The target is a NUDIX hydrolase from Bacillota.

Target sequence: MDLTFQTSEGKFNYRVGAIIINKGNILVVKNHESTYFYSVGGRVHFNETCEEAVKREVKEELGIDMEIDRAVFFHEQFFNEKDSKEHFHEISIYYLMKVTPKIKDIICSSLTENGIEEELIWLPIDSLENHVVFPRFFATELSNLPTSMKNIVDIQNR

Starting minibinder sequence: MTLIERLKKEVKELVIEHNKLYLQIIDNDDDKELKAKHLKVYNKMMAVYREYDEARAKEKERKKKQ

Backbone model:
């Protein structure tokens, strides 16, 4: 069961993201129903730690096991979904993953849990500002990763 | 095959080639011809993604009006 809740004031999501960087490039996702790129990751399950969640999401999306280097971002986001206008309060924890030669074994095409086709794509970090990429802070923060977890607050609508 | 189906097939093929060339550059980071080939494929991939996303957006708008 995903840690997501509907309330009278809006919807809450609790998510994790995997930051997988190799030689100035980050691995991102694009599905065939969206016009944007987004981080590897997903919602945390009930009774699951965030570290367990990010490892599970990496295995599910990439088809390989990866170890965590460290937590790097704690992200708070307040926004309205474009089509539904539903108000979201979202908390995400981003982990830098340890990269090994096993990245050559990544399965680049998969399906989301809703059966939507998606692709994994290596993008240059210095090109992220030229595209719509979520989370938006990737375009500015990935060139100089923090040594300890950094809080990022993104208030688009509250 | 519709425009959207053709663009989907094309972009999927370009993603595969783009990712493959990226991984080859990791092992051959001084190969200028490989880097030039990768850049061409990357730029084409992004152009086809834009065309694909635009075609899907137009189709979504057409279906809303039906």
């Amino acid at each position: 069961m995903d840690l997501t809740f509907q309330t009278s004031e809006g919807k809450f999501n609790y998510r994790v993201g995997a930051i997988i960087i190799n030689k100035g490039n980050i691995l991102v996702v694009k599905n065939h129903e969206s016009t944007y790129f987004y981080s590897v990751g997903g919602r945390v399950h009930f009774n699951e730690t965030c570290e367990e969640a990010v490892k599970r999401e990496v295995k599910e999306e990439l088809g390989i096991d990866m170890e965590i280097d460290r937590a790097v971002f704690f992200h708070e986001q307040f926004f309205n979904e474009k089509d539904s206008k539903e108000h979201f309060h979202e908390i995400s924890i981003y982990y830098l993953m340890k990269v090994t030669p096993k990245i050559k074994d990544i399965i680049c095409s998969s399906l989301t849990e809703n059966g939507i086709e998606e692709e994994l794509i290596w993008l240059p970090i210095d090109s992220l500002e030229n595209h719509v990429v979520f989370p938006r802070f990737f375009a500015t923060e990935l060139s100089n990763l923090p040594t300890s977890m950094k809080n990022i607050v993104d208030i688009q609508n509250r | 095959m519709t425009l959207i189906e053709r663009l989907k097939k094309e972009v999927k093929e370009l993603v595969i080639e783009h990712n493959k060339l990226y991984l080859q550059i990791i092992d051959n980071d001084d190969d200028k011809e490989l880097k030039a080939k990768h850049l061409k494929v990357y730029n084409k991939m992004m152009a086809v993604y834009r065309e694909y996303d635009e075609a899907r957006a137009k189709e979504k708008e057409r279906k809303k009006k039906q």

Every structure and outcome described here is a computed prediction, not a laboratory measurement.

The first variant is Asn19Val, in the binder's first helix. Asn19 rests against target Cys108 and hydrogen-bonds to the backbone of target Leu120 and Trp122. Upon this substitution, the complex is predicted to form far less readily than with the parent, here the starting design. Val19 keeps the Cys108 contact but cannot make the hydrogen bonds. The likely cost is that polar backbone groups on a target strand are left without a partner.

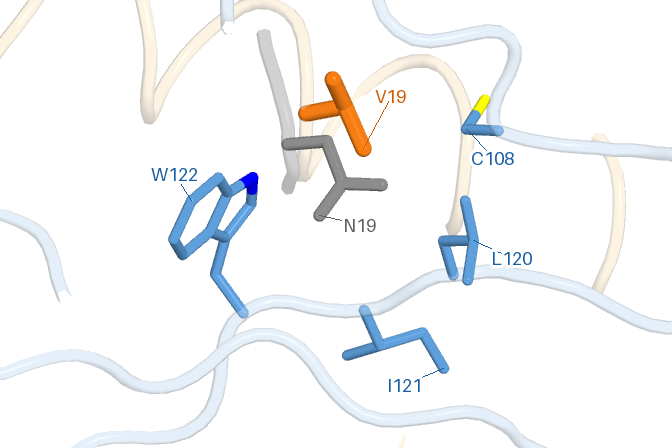
Asn19Val near target Cys108, Leu120, Ile121 and Trp122, with the old side chain in gray, the new one in orange and target residues in blue. Each close-up shows one of several predicted models, with close polar atoms joined by dashes; some don't hold up in repeat predictions, and the text doesn't count them.

Asp53Ala, in the second helix, replaces a residue that forms a salt bridge with target Lys30 and touches target Thr35. The predicted effect on binding, judged against the parent, is a large reduction. The variant cannot be placed reliably on the target, so its contacts are unknown. Losing both the charge and the reach of aspartate plausibly removes an anchor for this helix.

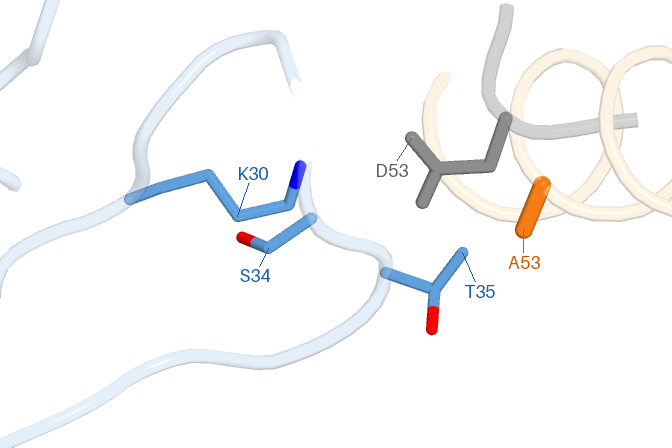
Asp53Ala with target Lys30, Ser34 and Thr35.

Val15Arg puts a long, charged side chain where the first helix meets target Ile121. Relative to the parent, it greatly weakens the modelled association. Arg15 still touches Ile121 and adds a salt bridge with target Glu119, while binder Lys12 loses its contact with target His32. The new ion pair apparently cannot pay for fitting so much bulk between the helix and the target.

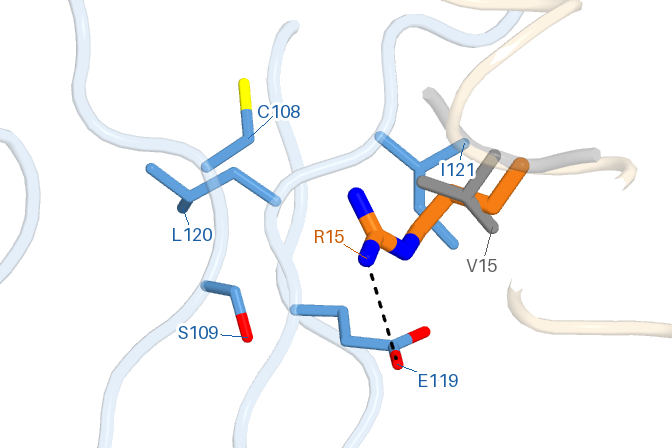
Val15Arg with target Glu119, Leu120 and Ile121.

Lys12Asn changes a first-helix residue that lies against target His32 and forms a salt bridge with target Glu117. The resulting complex is expected to be bound much less tightly than the parent's. Asn12 hydrogen-bonds to His32, but the salt bridge is gone. A short, neutral amide seems a poor replacement for a positive charge that reaches the glutamate.

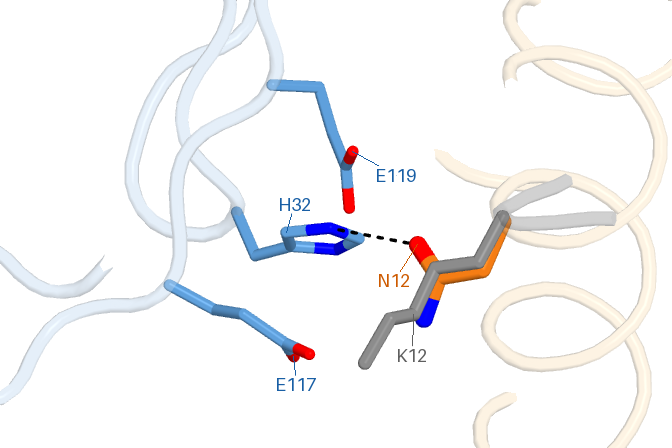
Lys12Asn with target His32, Glu117 and Glu119.

Lys8Asn makes the same exchange one turn earlier, where binder Lys8 also touches target His32 and pairs with target Glu117. With it, the complex is predicted to form less readily. Asn8 hydrogen-bonds to both residues, and binder Lys12 gains further contact with Glu117. Those interactions may soften the loss of the salt bridge, but they do not appear to replace it.

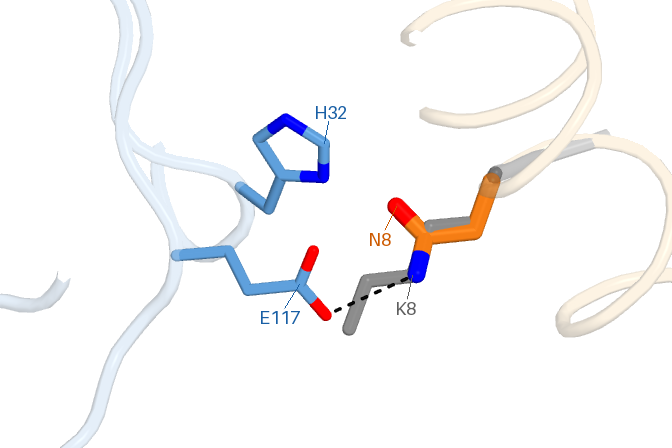
Lys8Asn with target His32 and Glu117.

Lys12Tyr offers an aromatic ring in place of the lysine that engages target His32 and Glu117. Its effect on computed binding is a large reduction from the parent. Tyr12 lies against target Ser109 and Glu119 instead, keeping neither original partner. As with asparagine, the missing positive charge is a likely cause, and contact with other residues does not compensate.

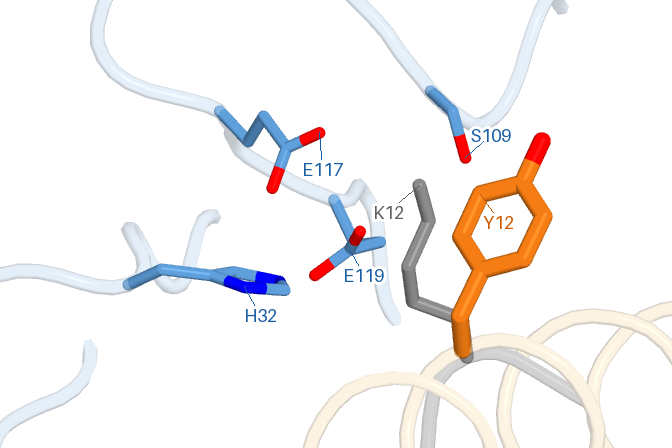
Lys12Tyr with target His32, Ser109, Glu117 and Glu119.

Tyr52Thr shortens a second-helix residue that both leans on target His32 and hydrogen-bonds to it. Relative to the parent, this weakens the predicted association. Thr52 makes no lasting contact with the target. Binder Lys8 also switches its salt bridge from target Glu117 to Glu33, and binder Met45 leaves target Ile121. The tyrosine probably supplies the reach to hold the His32 loop and helps keep the rest of the binder seated.

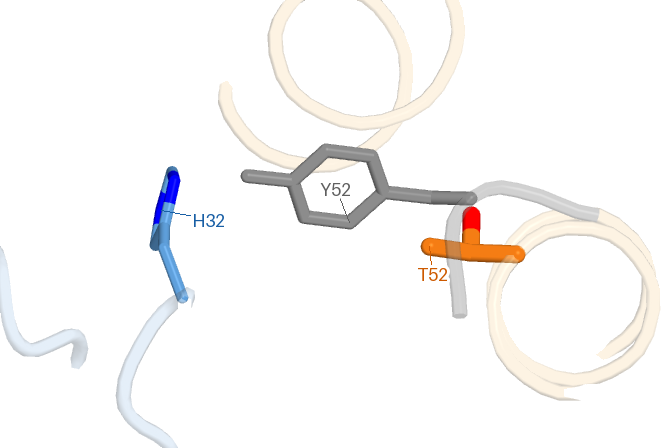
Tyr52Thr with target His32.

Lys12Arg keeps the positive charge at the binder position facing target His32 and Glu117. This variant is predicted to bind less tightly than the parent, though the loss is smaller than with asparagine or tyrosine. Arg12 retains the Glu117 salt bridge but not the His32 contact. Together, these substitutions suggest that charge matters most here, and that lysine's slimmer end fits better than a broad guanidinium group.

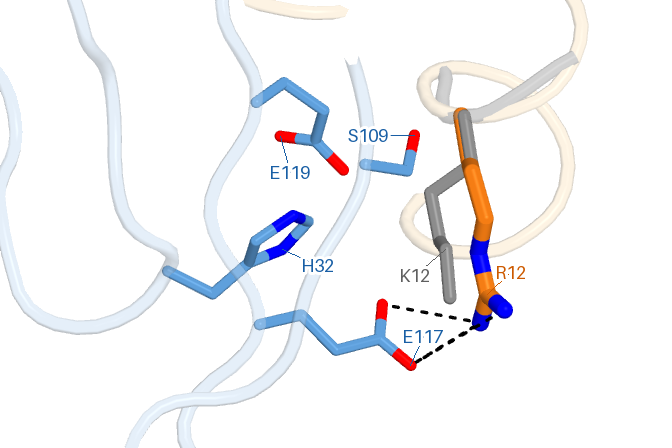
Lys12Arg with target His32, Ser109, Glu117 and Glu119.

Asn19Ile places a larger hydrophobic residue at the binder position that touches target Cys108 and bonds to the backbone of Leu120 and Trp122. Upon this change, the modelled complex forms far less readily, and no dependable binding arrangement emerges. Like valine, isoleucine is branched close to the backbone and has no side-chain hydrogen-bonding group. Both results point to a need for a polar residue against this strand.

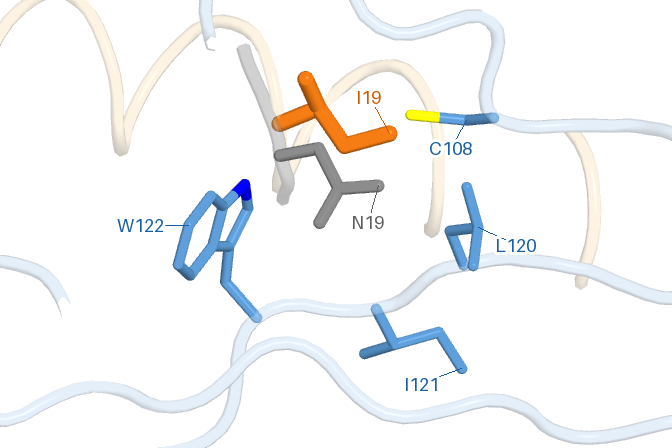
Asn19Ile, overlaid on the parent's pose, with target Cys108, Leu120, Ile121 and Trp122.

Lys58Glu reverses the charge of a second-helix residue that has no persistent contact with the target. The predicted effect on binding is essentially neutral, and the parent is retained. Glu58 also stays clear of the target, which presumably explains why its charge matters so little.

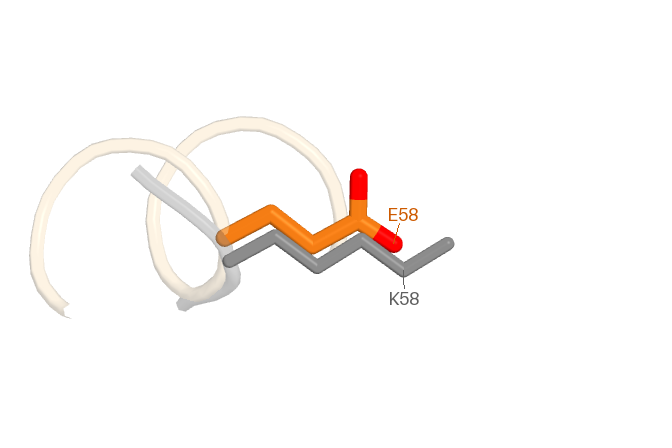
Lys58Glu, with no target residue near enough to be drawn.

Tyr22Glu alters a first-helix residue whose ring lies against target Asn25 and Trp122, and which hydrogen-bonds to the side chain and backbone of target Asn22. Relative to the parent, the computed association is much weaker. Glu22 still touches Asn25 and Trp122 and hydrogen-bonds to both asparagines, though no longer to the Asn22 backbone. The partners are much the same, so the likely cost lies in replacing a broad aromatic surface with a charge that prefers water.

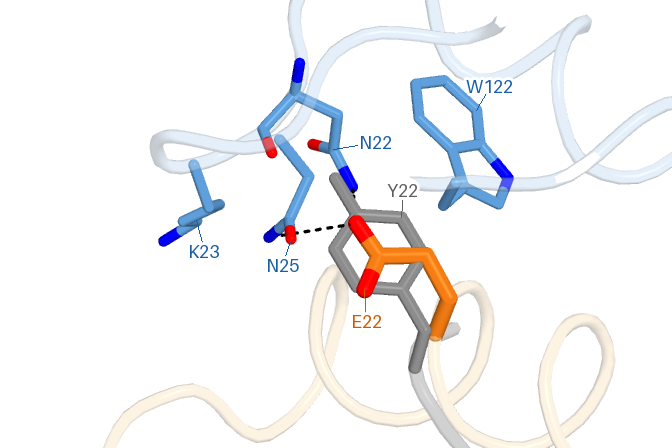
Tyr22Glu with target Asn22, Lys23, Asn25 and Trp122.

Val15Gln introduces a longer, polar but uncharged residue at the binder's contact with target Ile121. The variant is expected to bind far less tightly than the parent. Its placement on the target is too uncertain for contacts to be read. Since arginine and glutamine differ in charge but both outreach valine, limited room is a reasonable explanation for both results.

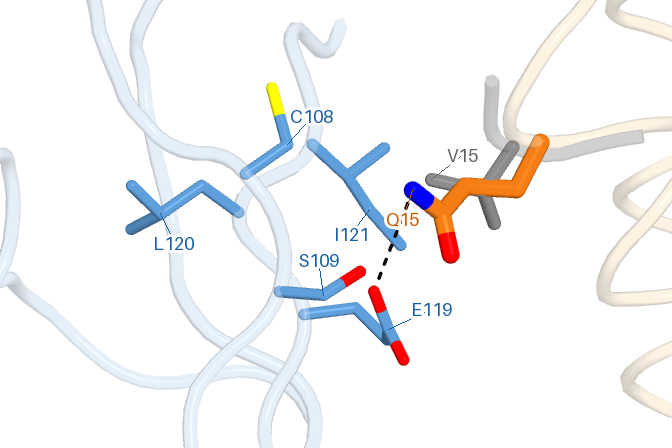
Val15Gln with target Glu119, Leu120 and Ile121.

Asp53Asn removes the charge but keeps the shape of the binder residue that pairs with target Lys30 and touches Thr35. The complex is predicted to form less readily, although the drop is smaller than with alanine. Asn53 holds the Thr35 contact and loses the salt bridge. Shape therefore seems to provide part of the aspartate's value, and charge another part.

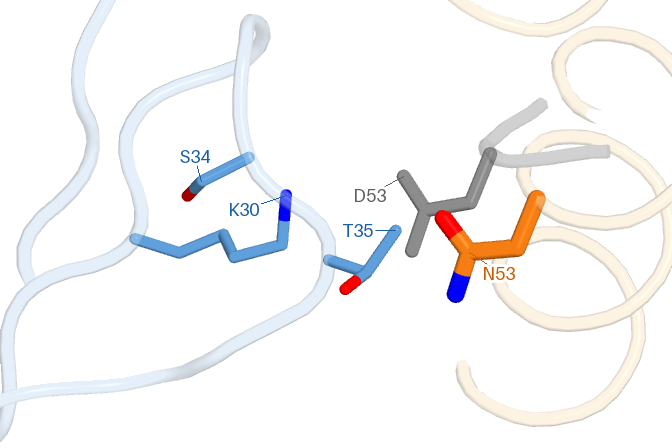
Asp53Asn with target Lys30, Ser34 and Thr35.

Val15Ala trims the binder side chain facing target Ile121 to a methyl group. The effect on predicted binding is an improvement, and this variant becomes the parent. Ala15 touches target Glu119 instead of Ile121. Binder Tyr49 gains a hydrogen bond to Glu119, and binder Lys8 and Tyr42 gain contact with target Glu117 and Leu123 respectively, while a few others lapse, including binder Lys12 with target His32. A smaller residue probably lets the helices settle more comfortably, consistent with the cost of arginine and glutamine here.

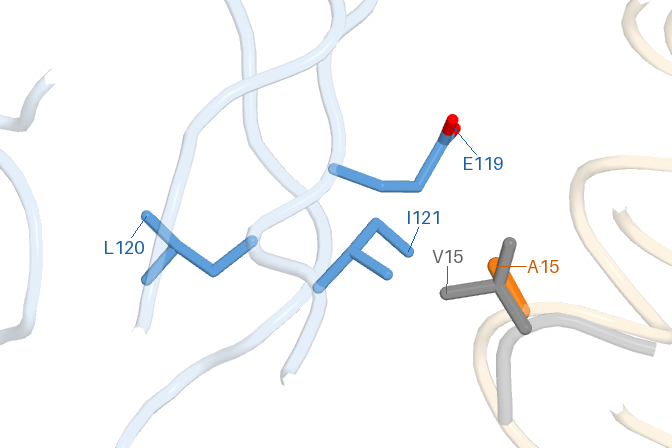
Val15Ala with target Glu119, Leu120 and Ile121.

Ile26Gln changes a first-helix residue that only grazes target Asn22, Lys23 and Ile103. Relative to the parent, which now carries Ala15, it strengthens the modelled association and is carried forward. Gln26 hydrogen-bonds to target Asn22 and makes a backbone-mediated hydrogen bond with target Lys23. Binder Leu23 gains contact with target Ile103, though binder Asn19 loses its bond to the target's Leu120 backbone. An amide likely suits this polar edge better than a hydrophobic group with little to cover.

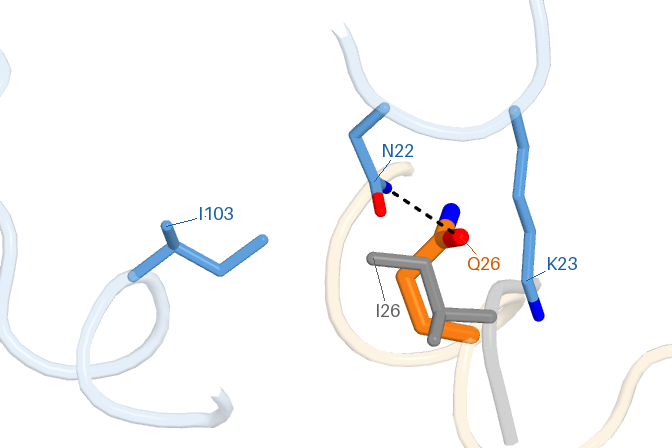
Ile26Gln with target Asn22, Lys23 and Ile103.

Lys8His replaces the binder lysine that, in this parent, touches target His32 and Glu117 and forms a salt bridge with the latter. The variant is predicted to bind much less tightly. His8 hydrogen-bonds to both residues and stays against His32, but the salt bridge is lost. Binder Ala15 also leaves target Glu119, and binder Ile16 leaves target Cys108 and Ser109. Even with binder Asn19 regaining its backbone bonds, a shorter, mostly neutral residue again seems unable to stand in for lysine.

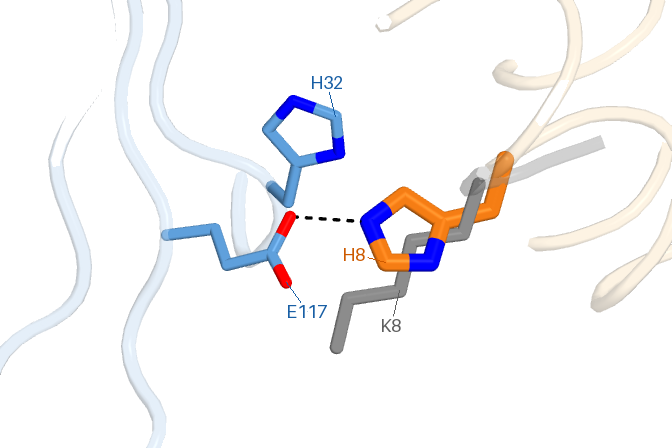
Lys8His with target His32 and Glu117.

Leu23Phe enlarges a hydrophobic residue of the first helix that rests against target Ile103 and Lys104. Upon this substitution, the complex is predicted to form more readily, and the variant becomes the parent. Phe23 keeps both contacts and also reaches target Trp122, while binder Gln26 trades its hydrogen bond with target Lys23 for simple contact. The ring probably covers more of the nonpolar surface between the target's short helix and its tryptophan.

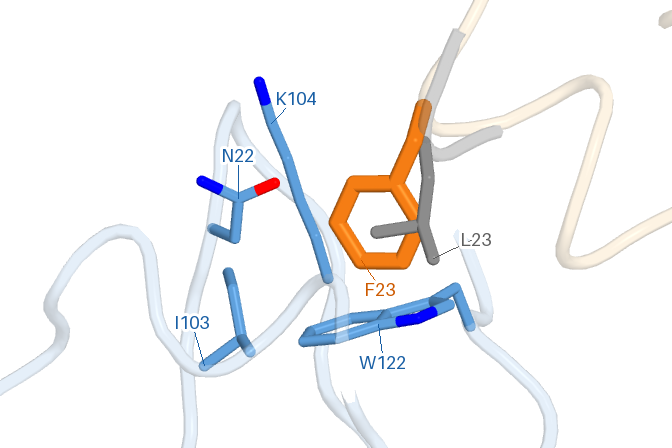
Leu23Phe with target Asn22, Ile103, Lys104 and Trp122.

Asp27Ser replaces a first-helix residue that forms a salt bridge with target Lys104. Judged against the parent, the effect on computed binding is about neutral, so Asp27 stays. Ser27 has no stable target contact, and elsewhere binder Arg56 gains a salt bridge with target Glu33. The original pair may contribute little at the edge of the interface, or the new one may offset its loss.

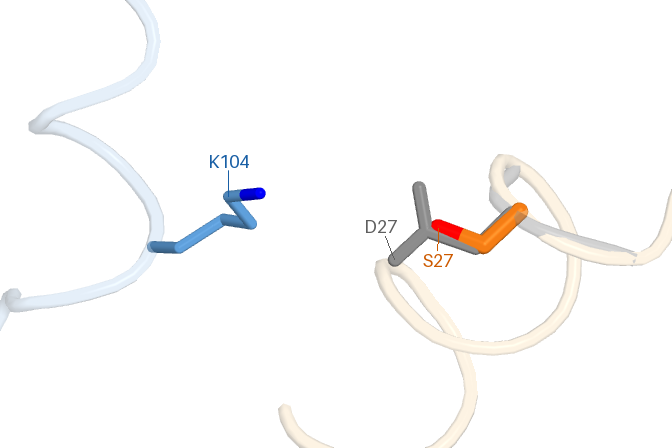
Asp27Ser with target Lys104.

The best design combines Val15Ala, Ile26Gln and Leu23Phe. It is predicted to bind far better than the starting design, with a confidently modelled interface.

Final sequence: MTLIERLKKEVKELAIEHNKLYFQIQDNDDDKELKAKHLKVYNKMMAVYREYDEARAKEKERKKKQ

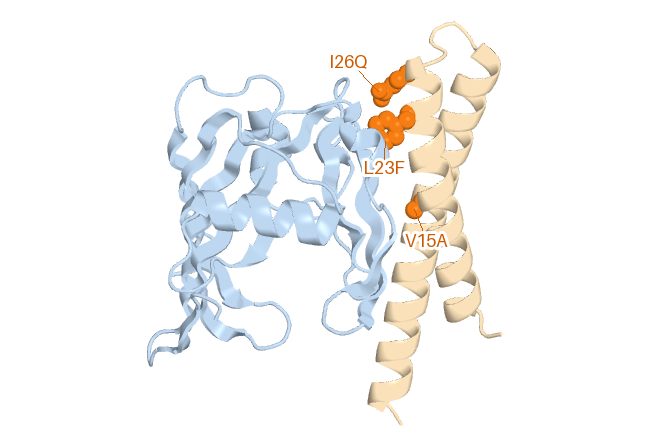
The whole final complex, with the target in pale blue, the binder in pale orange and the side chains that differ from the start as orange spheres.

For this target, the predictions favor a first helix with distinct chemistry along its length. Binder positions 8 and 12 do best as lysines paired with target Glu117. Position 15 favors a small residue, alanine, beside target Glu119. Position 19 favors asparagine, able to hydrogen-bond to the target strand at Trp122. Aromatic residues at binder positions 22 and 23 cover that tryptophan and the neighboring target Asn25 and Ile103, and glutamine at position 26 meets target Asn22.

On the second helix, the predictions favor Tyr52 against target His32 and a negative charge at position 53 for target Lys30. Binder Tyr42, Met45, Met46 and Tyr49 together cover target Phe37, Ile121, Leu123 and Pro124, but none was substituted, so their individual importance is untested. Binder positions 27 and 58 tolerate the substitutions tried.

The changes to avoid, by these predictions, are long side chains at binder position 15, branched hydrophobic residues at 19, loss of the ring at 22 or 52, and neutral replacements at 8, 12 or 53. A new hydrogen bond or salt bridge is not enough in itself, and here it tends to help only when the residue also fits the space and preserves the charge pairing around it.